The starting design was a 113-residue nanobody modelled against a helical surface of its target, a YlbF family regulator. All structures, and the effect of every change, came from computed predictions rather than measurements.

Target sequence: MNVMELAAELGKMIKADPRIEELNRARAAYEADKELQAAVNEYNAQSEALNQEYRKDTPDQEFLKLIEERIHALYKQISMNVNMVALNAAQDAVNSFMNEVNGEITYQITGERPCTHDCSTCSGCEH

Starting nanobody: EVQLVESGGGVVQPGGSLRLSCVASRIAFLFSWIAWYRQTPGNQRDWLATINPSGGTYYADSVKGRFTVSRDNAKNTVYLQMNSLRPEDTALYYCRDEILEYWGQGTLVTVSS

Predicted starting complex, target first:
């Protein structure tokens, strides 16, 4: 079995991993949640209104304050939504899994594991 | 729960440069407002810069022109590029989600000759 054949088998095993399946489910739930998508759509519209007002020669400070307050409320609403929470967790799990896979490959090539988020535990991180 | 982890701090000579990173997890990062603060012993944390989801940036007068905040949405990361560093920039640097009010643990920057 050559390197490319092994890479293909690895890809198939990754695709079958429960973490990948949960990510797919969470993305579908995110896209299907009409209340969440309405909040996301309004967030994007308010963000565009904010950007347009900032570009004016004399931006209206009261209008900016109102838009920013609405954006903050929408961010809190989006962040608390159960389907958003599940999607964030699923993305995190897949990222962690892929970091482990890549770390093992790097270890087999170099004998060193790459740094994690906690540099105090990595042999390759200097301070 | 939102987690923010800063890195990239270290010791640098006056006039030098450093780039700090803030990696976020468990976050709706595409909607986030992320800021940088710094703190010296016995003092309050001072706001330095904020980046909004669209890439709009805001700076404290004390760092405007020397510091640049940026984001990489694919990596859930916000950067602080610090140029023309001075001894008074010596501090513990934190990133924060400004709306959800979560703080990172901080990364130390020391500017000394």

Numbering runs sequentially along each chain, and residues belong to the nanobody unless labelled as the target's.

The binding loops CDR1 and CDR3 converged on target Y75. From CDR1, F31 packed against target V40, Y43, Y75 and I78, and its backbone hydrogen-bonded to target Y43. S32 lay against target Y75, W33 against target L50 and I71, and A28 against target M84, while R26 met target A89 and formed a salt bridge with target D92. From CDR3, D97 hydrogen-bonded to target Y75, and I99 and L100 covered that tyrosine and its neighbours. CDR2 contributed P53, resting on target Y43.

## Step 1: A28H

A28H scored far below the starting design. Alanine had fitted its methyl group against target M84, whereas the histidine variant could not be placed reliably on the target. The imidazole ring was probably too large for that space.

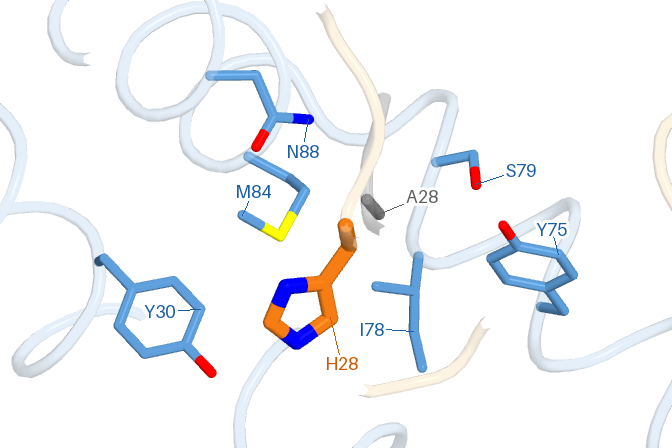
A28H near target M84 and N88, with the old side chain gray, the new one orange and target residues blue. Dashes in these pictures mark polar contacts in a single prediction; the text follows the consensus of the predictions, so the two can differ.

## Step 2: D97N and L100Q

Together, D97N and L100Q scored far below the start, leaving the binding orientation uncertain. Asparagine removed the charge from a hydrogen-bond partner of target Y75, and glutamine put a polar amide where leucine had packed against target Y75 and S79. Either could have been responsible.

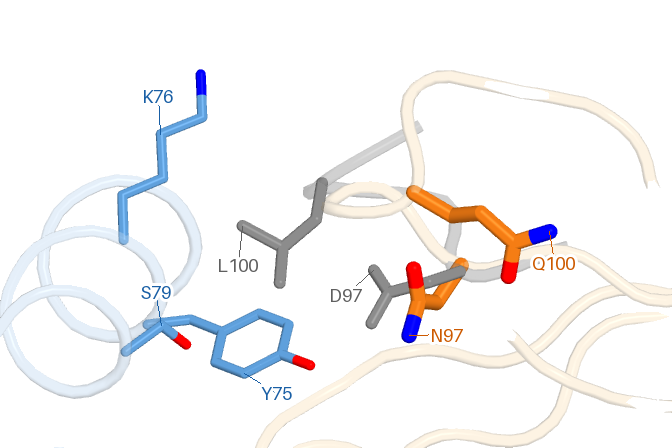
D97N and L100Q, overlaid on the earlier pose, with target Y75, K76 and S79.

## Step 3: I27M and W33A

The variant with I27M and W33A scored far below the start and gave no dependable complex. I27 had only grazed target Y75 and N88, while W33 had covered target L50 and I71. Losing the large indole seemed the likelier cause, although the changes were not separated.

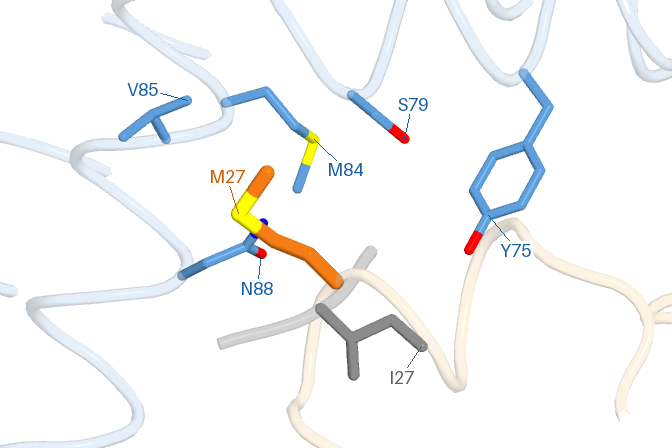
I27M, overlaid on the earlier pose, near target Y75, V85 and N88.

## Step 4: G56R

G56R scored above the start and was carried forward. Glycine at this CDR2 position had made no lasting contact, but arginine reached target Y54, and L100 gained packing against target K76. Arginine's long chain and flat, charged tip suit an aromatic ring, which plausibly explained the gain.

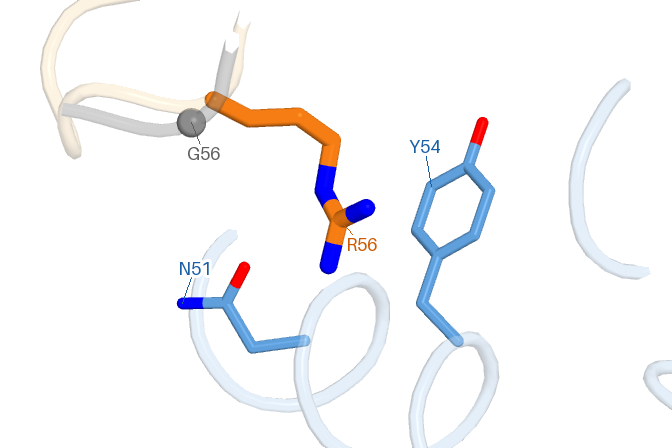
G56R beside target N51 and Y54.

## Step 5: S32T

S32T scored far below the best design so far, now the G56R variant. Serine had sat against target Y75; with threonine, no convincing arrangement emerged. The extra methyl group may have crowded the tyrosine.

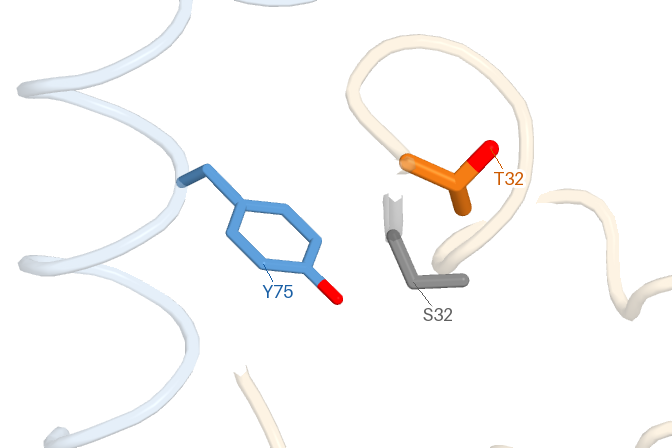
S32T beside target Y75.

## Step 6: F31L and D97Y

Combining F31L with D97Y put the score far below the best design so far, and the contacts became uncertain. Leucine offered less surface than phenylalanine to target V40, Y43, Y75 and I78, while a bulky ring replaced the carboxylate bonded to target Y75. Both changes could have disturbed the centre of the interface.

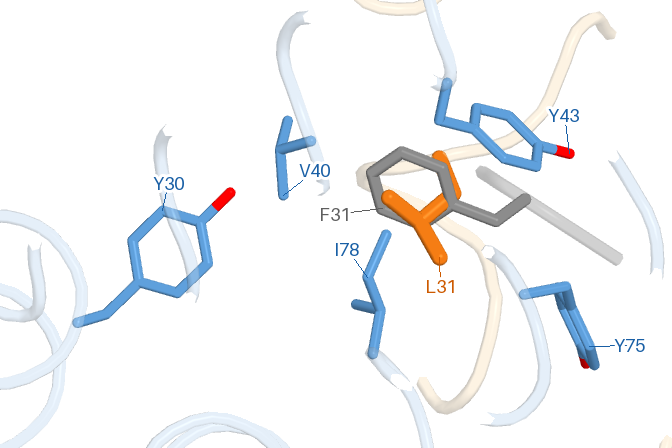
F31L among target V40, Y43, Y75 and I78.

## Step 7: N52T and S54N

N52T with S54N scored about level with the best design so far and was not kept. Position 52 lost its faint contact with target L50, while position 54 brushed target S47 as well as N51. Y58 gained a hydrogen bond to target Y54, without evident net benefit. These peripheral positions apparently tolerated modest polar swaps.

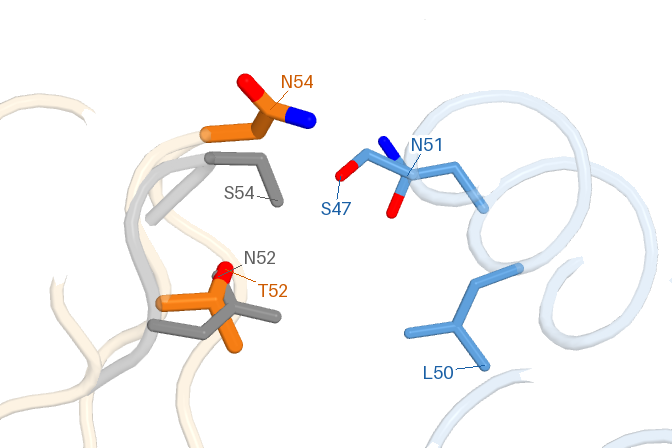
N52T and S54N near target S47, L50 and N51.

## Step 8: S54Y and L100I

S54Y and L100I together scored far below the best design so far, with no settled placement. Serine had scarcely reached target N51, so a much larger residue was entering the rim. Isoleucine moved the branch point of the side chain lying against target Y75, K76 and S79. Either shape might have fitted poorly.

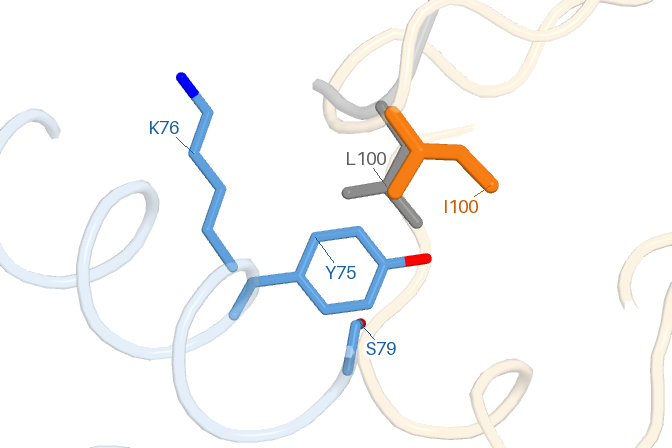
L100I, overlaid on the earlier pose, with target Y75, K76 and S79.

## Step 9: R26Y

R26Y scored far below the best design so far. Arginine had packed against target D92 and paired with its negative charge. Neutral tyrosine could not supply that salt bridge, a likely reason why the nanobody no longer had a well-defined position.

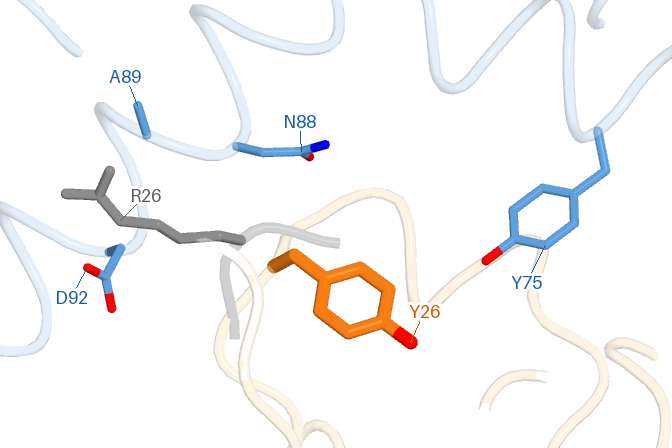
R26Y, overlaid on the earlier pose, near target N88, A89 and D92.

## Step 10: S32A

S32A scored above the best design so far and was retained alongside G56R. Both serine and alanine packed against target Y75, so the contacts alone did not explain the gain. Taken with the threonine result, it suggested a tight space suited to a small, nonpolar group.

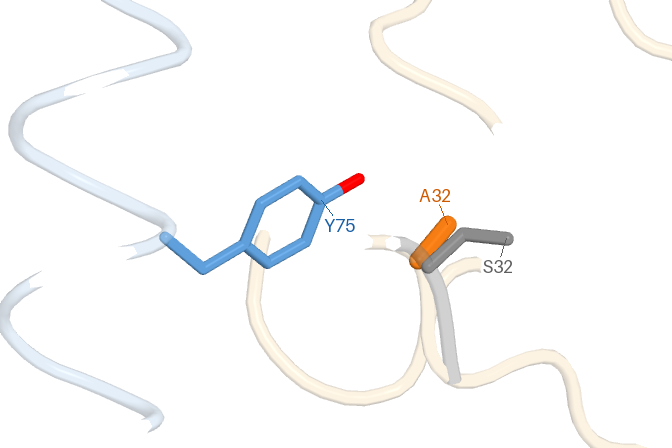
S32A beside target Y75.

## Step 11: R26L

With R26L, the nanobody scored far below the best design so far. The salt bridge to target D92 vanished, and leucine only skimmed target Y75 and N88. I27 now packed against target S79 and V85, and A28 against target Y75, but this rearrangement apparently could not replace the charge pair.

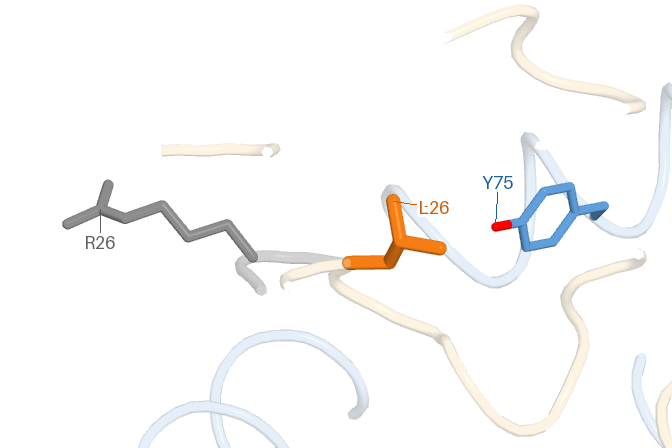
R26L near target Y75, with the earlier nanobody overlaid on the new pose.

## Step 12: R26N and A32G

The pair R26N and A32G scored far below the best design so far and yielded no trustworthy complex. Asparagine lacked the reach and charge that had engaged target D92, and glycine removed the methyl group facing target Y75. Their separate costs were unknown.

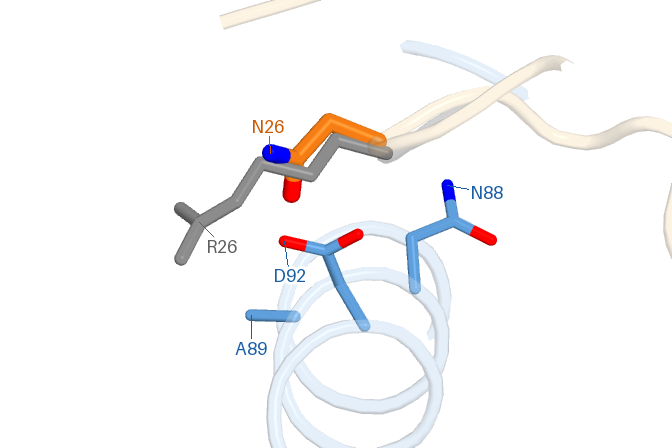
R26N near target N88, A89 and D92.

## Step 13: D97E

D97E scored far below the best design so far, leaving the interface unresolved. Glutamate kept the negative charge but was longer by a methylene group. Aspartate's packing and hydrogen bond with target Y75 therefore seemed to depend on exact reach.

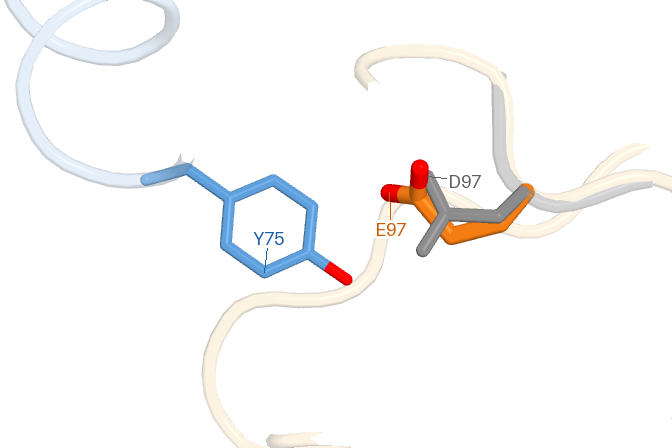
D97E, overlaid on the earlier pose, beside target Y75.

## Step 14: R26S and I27G

R26S with I27G scored far below the best design so far and could not be positioned with confidence. Serine gave up the charge that had paired with target D92, echoing earlier changes there. Glycine removed a side chain that had lightly touched the target and may also have loosened CDR1.

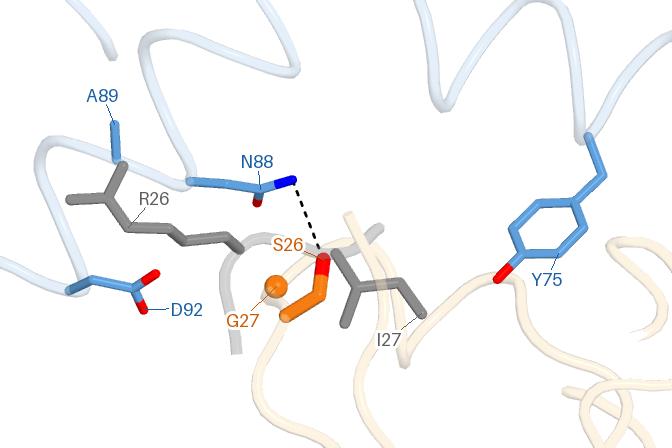
R26S and I27G near target Y75, N88 and D92.

## Step 15: P53L and L100F

Introducing P53L and L100F sent the score far below the best design so far, without a clear binding mode. A rigid proline against target Y43 became a flexible leucine, and a broad ring replaced the leucine against target Y75, K76 and S79. Crowding at either site was plausible.

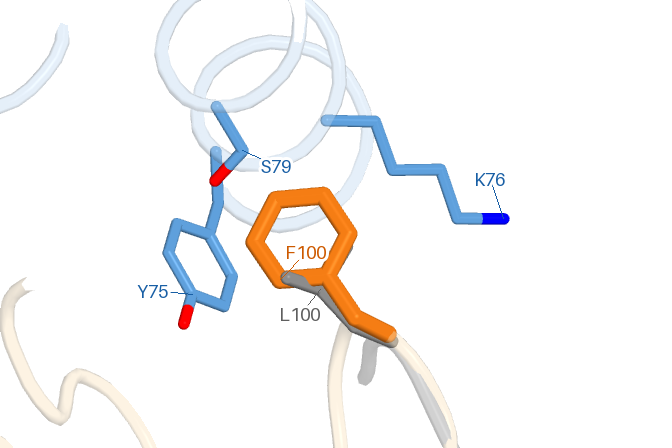
L100F, overlaid on the earlier pose, with target Y75, K76 and S79.

## Step 16: A32I and I99V

A32I plus I99V scored far below the best design so far, and its contacts could not be read reliably. Isoleucine brought a branched side chain to position 32, as threonine had, and might have crowded target Y75. Valine shortened the residue against target H72, Y75 and K76. This step alone could not distinguish their effects.

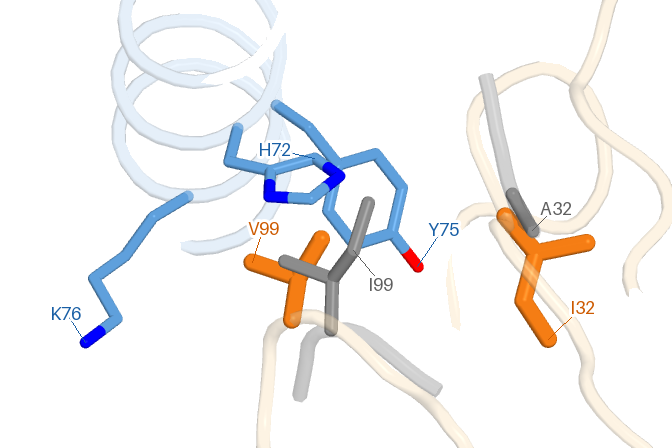
A32I and I99V with target H72, Y75 and K76.

## Step 17: R56K and I99T

The R56K and I99T variant scored far below the best design so far and found no definite orientation. Lysine kept the charge near target Y54 but lacked arginine's flat tip. Threonine introduced a hydroxyl where isoleucine had packed against target H72, Y75 and K76. Either might have impaired packing.

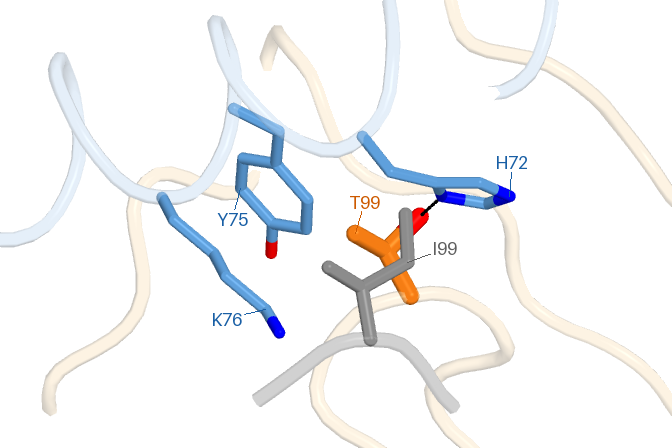
I99T beside target H72, Y75 and K76.

## Step 18: L30Q and I99V

L30Q with I99V scored above the best design so far, and both were kept. L30 had made no consistent contact, whereas glutamine lightly touched target Y30. Valine preserved the packing against target H72, Y75 and K76. Elsewhere, W33 gained contact with target H72 and Y58 hydrogen-bonded to target E68, while S54 lost a hydrogen bond to target N51.

Neither change could be credited alone. Valine was evidently acceptable here, however, which pointed to A32I as the likelier problem in step 16.

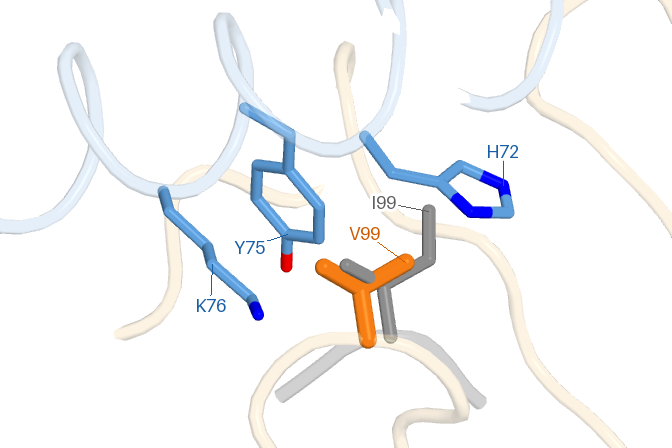
I99V beside target H72, Y75 and K76.

## Step 19: A32I and R56I

A32I combined with R56I scored far below the best design so far. I32 still met target Y75, and I56 packed against target L50 as well as Y54. I27 gained packing on target Y75, and the A28 backbone hydrogen-bonded to target N88. These added contacts did not explain the drop. Excess bulk at position 32 fitted the earlier results, though losing arginine may also have mattered.

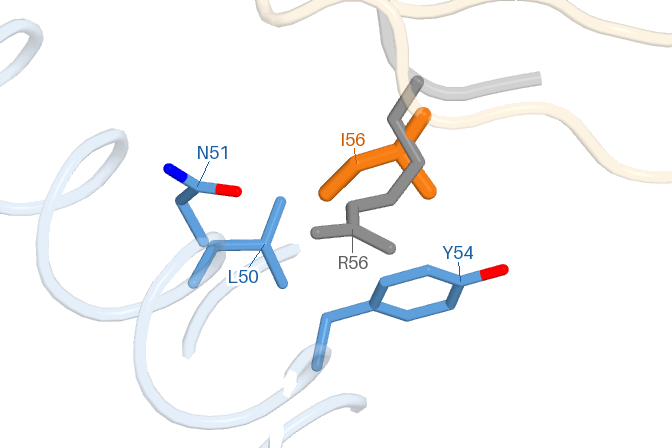
R56I near target L50, N51 and Y54.

## What the target wants from a binder

The best design overall came from step 18. It carried L30Q, S32A, G56R and I99V, scored far above the start and had a confidently predicted interface.

Final nanobody: EVQLVESGGGVVQPGGSLRLSCVASRIAFQFAWIAWYRQTPGNQRDWLATINPSGRTYYADSVKGRFTVSRDNAKNTVYLQMNSLRPEDTALYYCRDEVLEYWGQGTLVTVSS

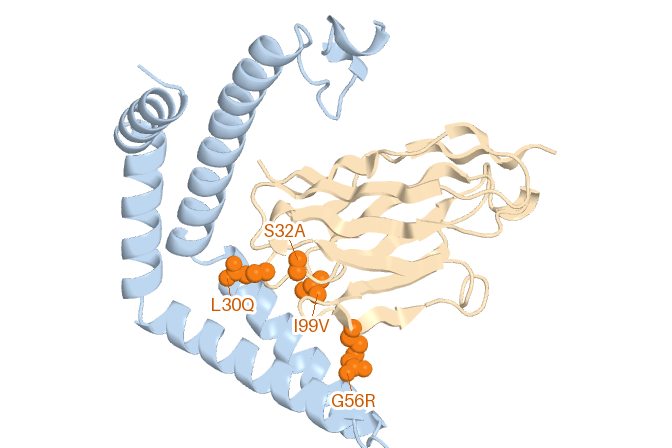
The final complex, with the target pale blue, the nanobody pale orange and the side chains changed from the start as orange spheres.

The predictions favored a close fit around target Y75: aromatic F31, small nonpolar A32, a short hydrogen-bonding aspartate at 97, valine or isoleucine at 99, and leucine at 100. Beside this core, W33 covered target L50, E68, I71 and H72 and hydrogen-bonded to target Y43. Farther out, they favored a positive R26 opposite target D92, a small A28 against target M84, and R56 against target Y54, with Y58 bonding to target E68.

The predictions most clearly disfavored removing the charge at 26, placing a ring at 28, adding a branched side chain at 32 and lengthening the acid at 97. The preferences at 31, 33, 99 and 100 were less certain, because those positions were only ever changed together with another.